The target is an OmpA-like domain-containing protein from Comamonadaceae, possibly a single domain of it.

Target sequence: MIYFDYNSSEIKPEGVELIDAHARFLIANKTRQVSLEGHTDERGGREFNLALGQKRAEAVRTRMRLQGVTDIQMEAVSFGKEKPAAAGNDDAAHAQNRRAEINYAR

Starting nanobody (VHH), numbered sequentially along the chain: QVQLQESGGGLVQPGGSLRLSCAASGSDIKDLRRGWYRQPPGKQREWVATITTNGRTAYADSVKGRFAISRDNAKNTVYLQMNDLKPEDTAVYYCNALYGSSESWGQGTQVTVSS

Predicted structure:
């Protein structure tokens, strides 16, 4: 999981290392496909959170592209606030929900 | 512009099954994330299931193991197979299509689970 600060789509240093590991795998395995899935915490409206989730997913896609992964292997999608990883509305749950997931389609 | 049409709703007893269909028409419909949502009586619309363009599926916890989303690209149609239906599944079911953050919605189909 790649985690973000509140209202941010900036990739943190620890997230960069994880993305690059997946990028190396995808480059070596041209038939594999990933869904890059952006998520937010519950604060804000649906449309804002869909857009923020999309920016998070696209930030991951951009990093993978820089590493040499082609767009044919990647799909960047947003779930907005609809699929929380953690229940509740405290700071710990919010931090777990502000994320992008790297999910293989197979 | 994408148009979506749901079908397959109806009245069913607890434990029963229904299959919902969502036909898409218009231009550029092959590269859309598709999803199912529902609005129970007196409640807000809630997400149920998603299928991405590359076939990744995801489900709300309340329906995992009972509902299955699938896609037939030749027919531009997405399905929601609903098994082991419960009274709390009673809702108007909507499909949507998402490109980036832009959404299109269907008109909805009523599913009622009652003895």
């Amino acid at each position: 999981m790649i985690y973000f600060d509140y209202n941010s789509s900036e990739i943190k240093p620890e997230g960069v290392e994880l993305i690059d590991a997946h990028a190396r795998f995808l480059i070596a395995n041209k038939t594999r496909q990933v869904s890059l899935e952006g998520h937010t915490d519950e604060r804000g409206g649906r449309e804002f959170n869909l857009a923020l989730g999309q920016k998070r997913a696209e930030a991951v896609r951009t990093r993978m592209r820089l590493q040499g992964v082609t767009d044919i292997q990647m799909e960047a999608v947003s779930f907005g606030k609809e699929k929380p990883a953690a229940a509740g509305n405290d700071d710990a749950a919010h931090a777990q929900n502000r994320r992008a997931e790297i999910n293989y389609a197979r | 512009q994408v148009q979506l049409q749901e079908s397959g709703g109806g009245l069913v007893q607890p434990g029963g099954s229904l299959r919902l269909s969502c036909a898409a028409s218009g231009s550029d419909i092959k590269d859309l994330r598709r999803g199912w949502y529902r609005q129970p009586p007196g409640k807000q619309r809630e997400w149920v299931a998603t299928i991405t363009t590359n076939g990744r599926t995801a489900y709300a916890d309340s329906v995992k193991g009972r509902f299955a989303i699938s896609r037939d690209n030749a027919k531009n149609t997405v399905y929601l197979q609903m098994n082991d239906l419960k009274p709390e599944d009673t809702a108007v079911y909507y499909c949507n299509a998402l490109y980036g953050s832009s959404e299109s919605w269907g008109q909805g189909t009523q599913v009622t689970v009652s003895s």

All structures and changes in binding described here are predictions, not measurements.

The first round applies T52->I, T53->G and N54->S to CDR2 of the starting design, the initial reference. All three original residues hydrogen-bond to E75 on a target strand; T52 also lies against target V77, and N54 reaches the target's V34 backbone and A105. Together, the mutations likely favor complex formation, and the variant becomes the reference. I52 rests against E75 and V77, G53 keeps a backbone hydrogen bond to E75, and S54 bonds to E75 and target S35. A nonpolar side chain beside V77 and a less crowded turn may both help, but their contributions cannot be separated.

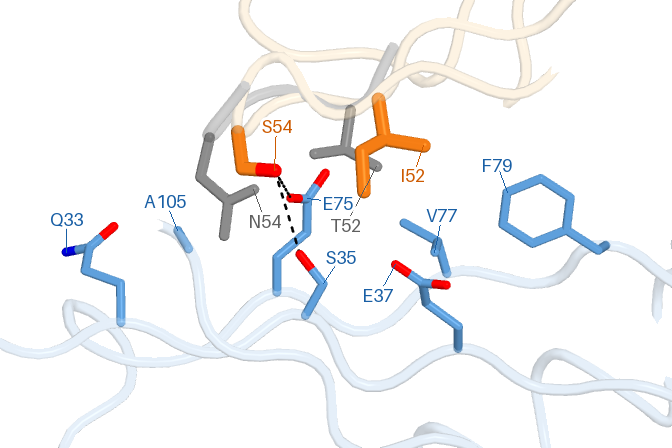
N54->S and T52->I near target S35, E75 and V77, with old side chains in gray, new ones in orange and target residues in blue. These views use one predicted model apiece and draw its polar contacts as dashes; the text follows the consensus of the predictions, so the two can differ.

The next round introduces K30->G and D31->I in CDR1, where neither residue touches the target consistently. The variant's predicted affinity increases, and both mutations are carried forward. The new residues make no lasting contact either. Elsewhere, binder R33 and W47 gain contact with target V77 and K83, respectively, while binder S54 loses its bond to S35. The effect is probably indirect, perhaps through the shape of the loop.

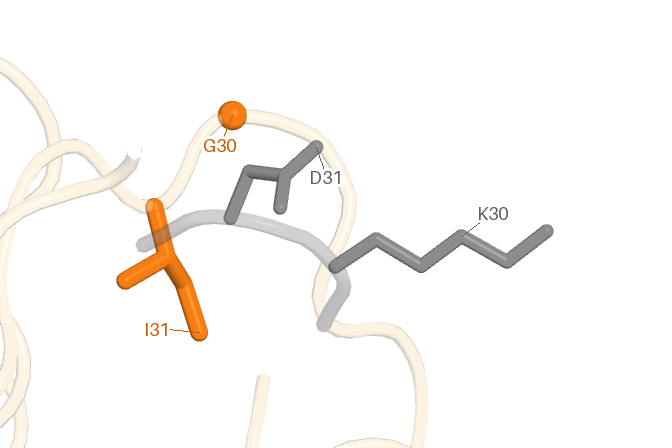
D31->I and K30->G, with the old binder overlaid on the new pose and no target residue close enough to draw.

S54->R then replaces the CDR2 serine that hydrogen-bonds to target E75 through both backbone and side chain. In terms of predicted binding, the variant is impaired, and the reference stands. R54 reaches target Q33 and bonds to the backbone of D71, I72 and M74, but the side-chain bond to E75 disappears, as does the backbone bond from binder G53. The long side chain may gain its new partners at the cost of the turn's fit against E75.

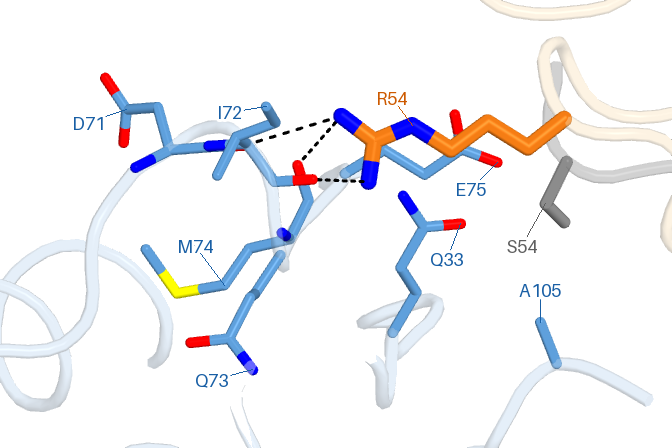
S54->R with target Q33, D71, I72, M74 and E75.

G53->T restores the starting threonine in place of a glycine whose only contact is a backbone hydrogen bond to target E75. For this binder, the mutation is predicted to hinder binding severely, and it is discarded. T53 keeps that bond and adds another to E75, while binder E103 loses contact with target L50. These contacts do not explain so large a loss; the turn may prefer a backbone geometry that glycine adopts more easily.

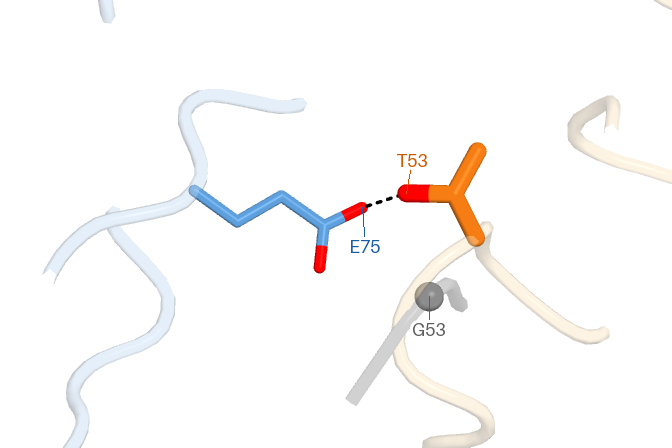
G53->T beside target E75.

The following round pairs R33->E with S54->A. In the reference, CDR1 residue R33 forms a salt bridge with target E82, bonds to the S78 backbone and touches V77, while lying near the similarly charged R46. Binder S54 bonds to target E75. The pair likely disfavors complex formation strongly and is not kept. No reliable binding geometry emerges. Glutamate could repel E82, and alanine lacks the hydroxyl that bonds to E75, so either may contribute.

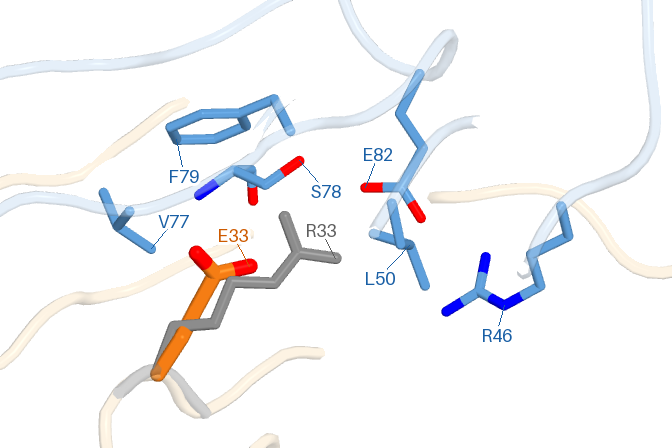
R33->E overlaid on the reference pose, near target R46, S78 and E82.

S54->N and R56->L are tested together in CDR2. S54 bonds to target E75, while R56 forms a salt bridge with target E37 and lies against N103 and A105. The variant's computed affinity decreases sharply, leaving the reference in place. The binder cannot be placed on the target with confidence. Leucine cannot pair with E37, a plausible cause, although the asparagine may share responsibility.

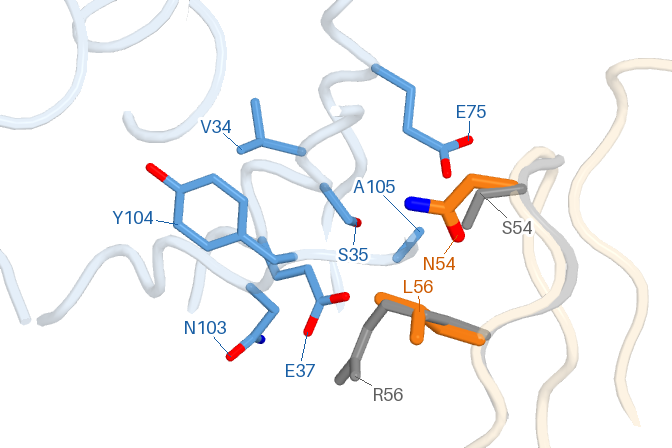
S54->N and R56->L overlaid on the reference pose, near target E37, E75, N103 and A105.

R56->N next changes that arginine alone, the binder's link to target E37, N103 and A105. Binding is predicted to be heavily impaired, and the mutation is dropped. The model again finds no dependable arrangement. Since asparagine is polar but short and neutral, the position probably needs arginine's charge, its reach or both.

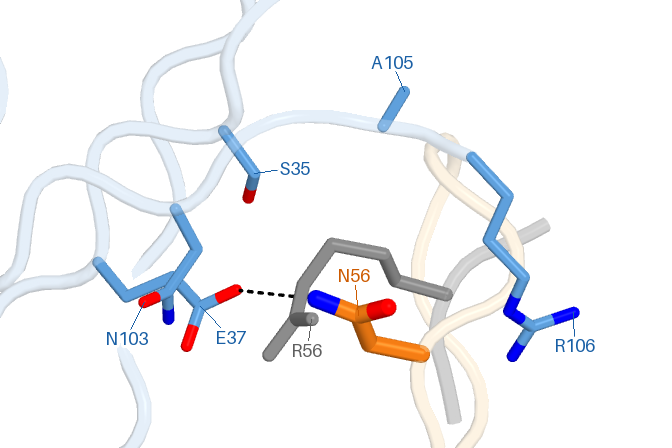
R56->N with target S35, E37, N103 and A105.

R33->K substitutes another basic residue for the CDR1 arginine that contacts target V77, S78 and E82. The mutation is predicted to be roughly binding-neutral, and the reference is retained. The nanobody sits differently, however, and K33 makes only a backbone hydrogen bond to target E75. The similar outcome therefore does not show that lysine can do arginine's job in the original orientation.

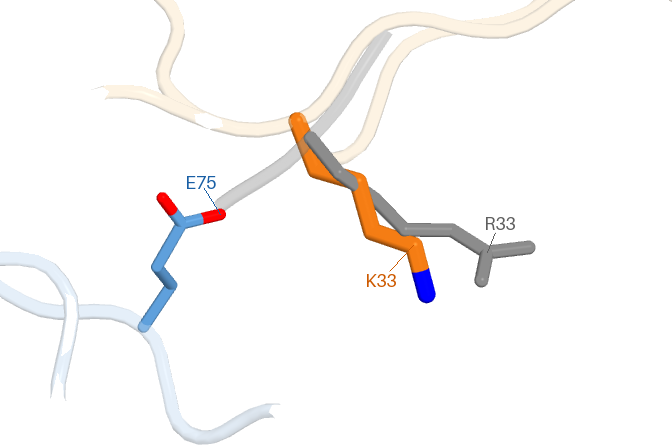
R33->K near target E75, with the old binder overlaid on the new pose.

Another round combines R33->K with I52->L, altering both the binder's partner for target S78 and E82 and the CDR2 isoleucine resting on E75 and V77. The combination likely disfavors complex formation to a large degree and is set aside. It yields no trustworthy model of the complex. Because lysine alone is about neutral, leucine's different branching is the likelier cause, at least in the presence of K33.

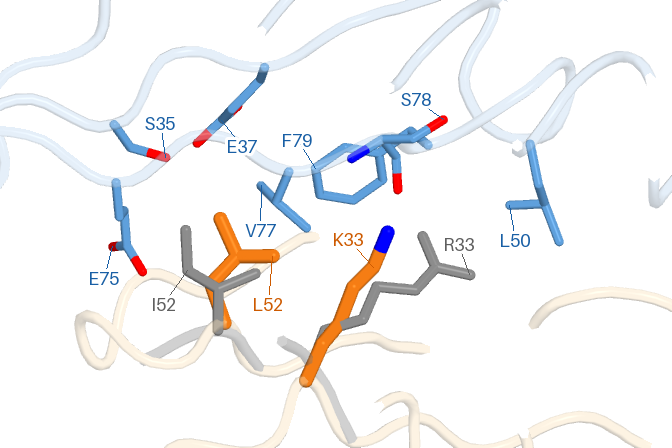
R33->K and I52->L overlaid on the reference pose, near target E75, V77, S78 and F79.

R33->K is then joined by I52->V and S54->A, so that the binder's contacts with target E75, V77, S78 and E82 are all involved. Predicted affinity falls steeply, and the reference is unchanged. The binder adopts another orientation, with K33 bonding through its backbone to target E75, V52 touching V77 and F79, and A54 touching N103. Losing the hold of positions 52 and 54 on E75 may matter, though neither mutation is isolated.

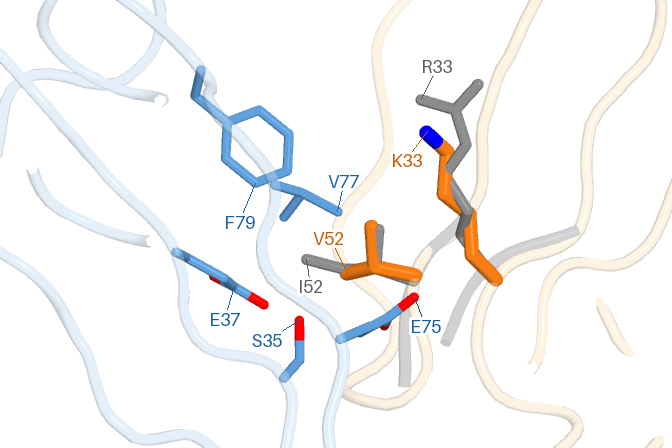
R33->K and I52->V near target E75, V77 and F79, with the old binder overlaid on the new pose.

The next variant carries R33->Y, T50->S and G53->Y. Binder R33 engages target S78 and E82, T50 in CDR2 lies against the target loop residue F79, and G53 bonds to E75. Its modelled binding is greatly impaired, and it is not pursued. No convincing placement is found. A lost salt bridge, reduced contact with F79 and a bulky ring in the turn are all possible reasons.

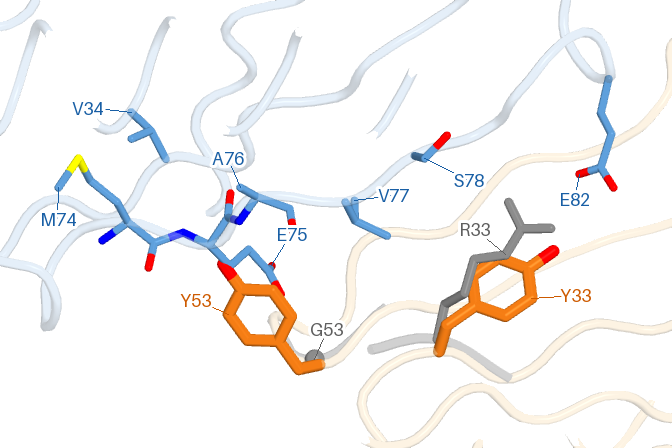
R33->Y and G53->Y overlaid on the reference pose, near target E75, V77, S78 and E82.

I52->T, G53->S and S54->N together alter the CDR2 segment that covers target V77 and bonds to E75. For this binder, the set is expected to hinder binding markedly, and the reference remains. The position of the nanobody becomes uncertain. Since the starting design engages the target with T52 and N54, neither is inherently incompatible with the site. The result fits a preference for glycine at 53 without isolating it.

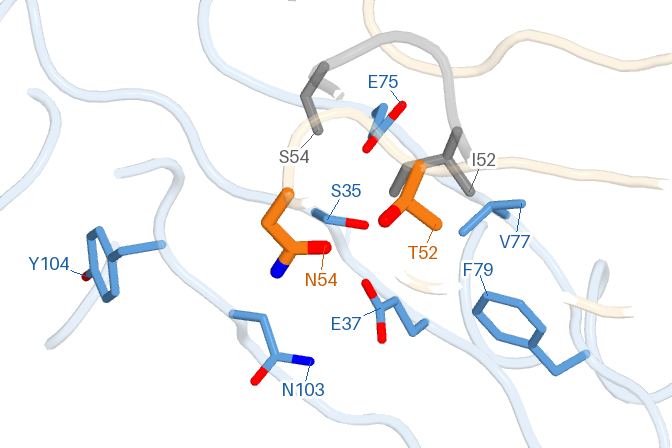
I52->T and S54->N with target S35, E75, V77 and F79.

L98->I changes a CDR3 leucine that rests against L50 on a target helix. The mutation likely favors complex formation, and the variant becomes the reference. I98 only grazes target R46 and L50, and binder E103 also loses contact with L50. Meanwhile, binder R33 gains contact with target F79 and no longer lies close to R46. The benefit may come from this repositioning, which would ease repulsion between the two arginines.

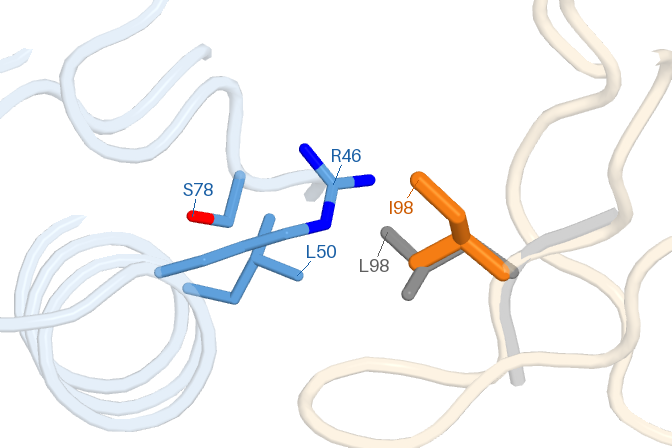
L98->I with target R46, L50 and S78.

On this background, I52->Y places an aromatic residue where isoleucine meets target E75 and V77. The variant's predicted affinity decreases greatly, and isoleucine is retained. No bound arrangement can be trusted. The ring is probably too large for the space between CDR2 and the target strand.

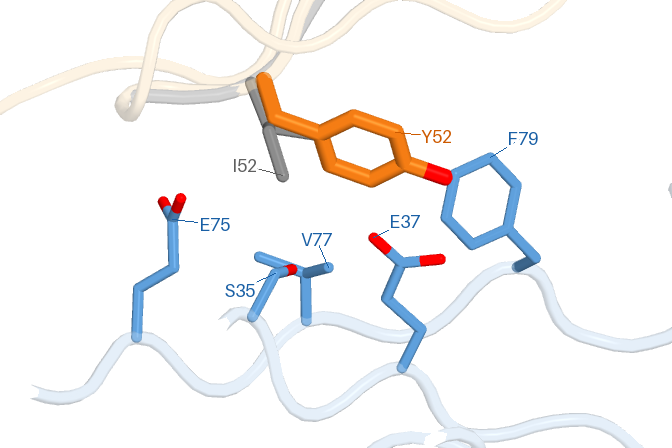
I52->Y overlaid on the reference pose, near target E75, V77 and F79.

G53->S and R56->S are introduced next, replacing the binder glycine bonded to target E75 and the arginine paired with E37. In the prediction, binding is badly impaired, so neither is adopted. The complex has no well-defined geometry. Both positions have already proved sensitive to single mutations, and either the added side chain or the missing charge could be responsible.

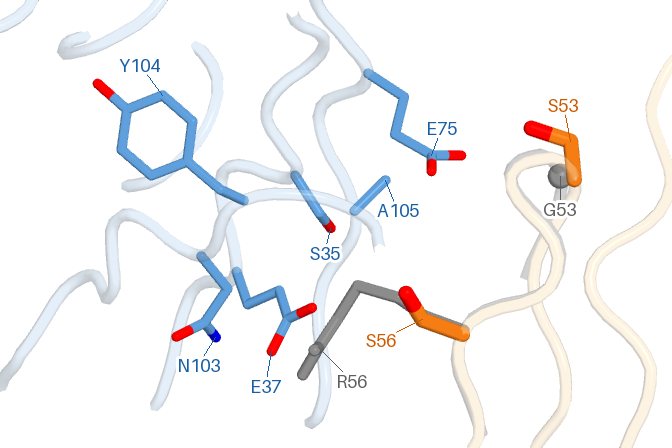
R56->S and G53->S overlaid on the reference pose, near target E37, E75 and N103.

T50->N is paired with E103->T. Binder T50 touches target F79, and E103 in CDR3 forms a salt bridge with target R46. The pair is predicted to hinder binding considerably and is rejected. The model settles on no credible placement. Threonine cannot balance the charge of R46, and asparagine may suit the F79 ring less well, but the two effects are not distinguished.

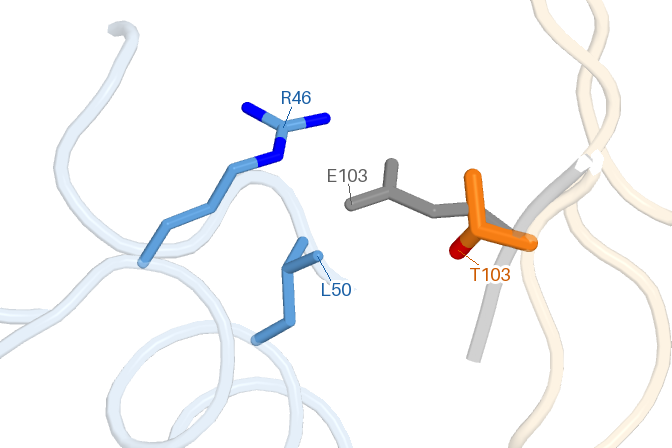
E103->T overlaid on the reference pose, near target R46 and L50.

A further round makes R33->M, A58->I and S101->D. Binder R33 now contacts target S78, F79 and E82, A58 in CDR2 lies against F79 and K83, and S101 in CDR3 touches A51. These mutations likely disfavor complex formation strongly, and the reference holds. No reliable complex results. Methionine forfeits the salt bridge, isoleucine may crowd F79, and aspartate brings charge to a nonpolar contact; any of these could contribute.

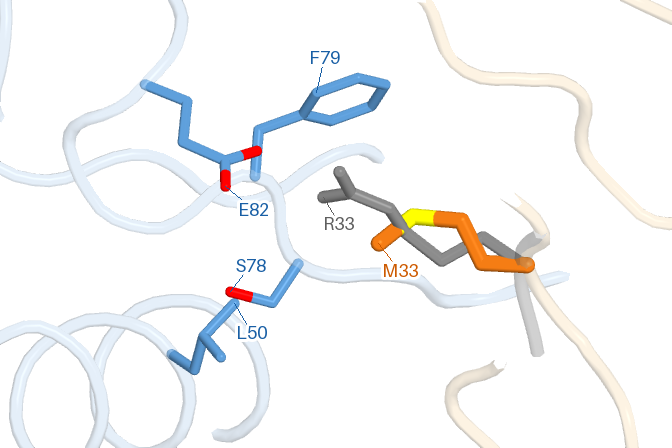
R33->M overlaid on the reference pose, near target S78, F79 and E82.

The best design overall thus carries K30->G, D31->I, T52->I, T53->G, N54->S and L98->I. Its predicted binding is far better than that of the starting design, although confidence in the modelled interface is only moderate.

Final sequence: QVQLQESGGGLVQPGGSLRLSCAASGSDIGILRRGWYRQPPGKQREWVATIIGSGRTAYADSVKGRFAISRDNAKNTVYLQMNDLKPEDTAVYYCNAIYGSSESWGQGTQVTVSS

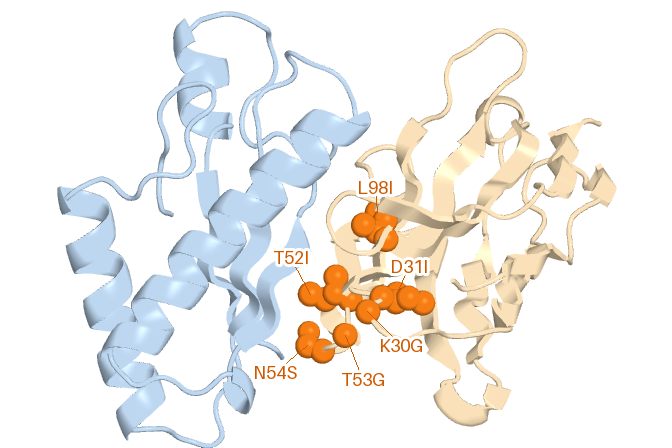
The final complex, with the target in pale blue, the binder in pale orange and side chains that differ from the start as orange spheres.

Against this target, the predictions favor a compact CDR2 turn on the strand bearing E75 and V77: isoleucine at binder position 52, glycine at 53 and a small hydrogen-bonding serine at 54. They also favor a long, positive side chain at 56, where arginine pairs with target E37. Isoleucine is preferred over leucine at 98, and G30 with I31 helps as a pair, apparently indirectly.

The preferred model also retains binder R33 against target S78 and E82, binder E103 against target R46, and the small binder residues T50 and A58 against target F79, though the individual importance of each is not established. The framework residues Y37, W47 and W105, which are never varied, complete the interface around target R46, E82 and K83. The predictions argue against bulky side chains at binder positions 52 and 54, against replacing G53 or R56, and against assuming that an extra hydrogen bond makes a better design.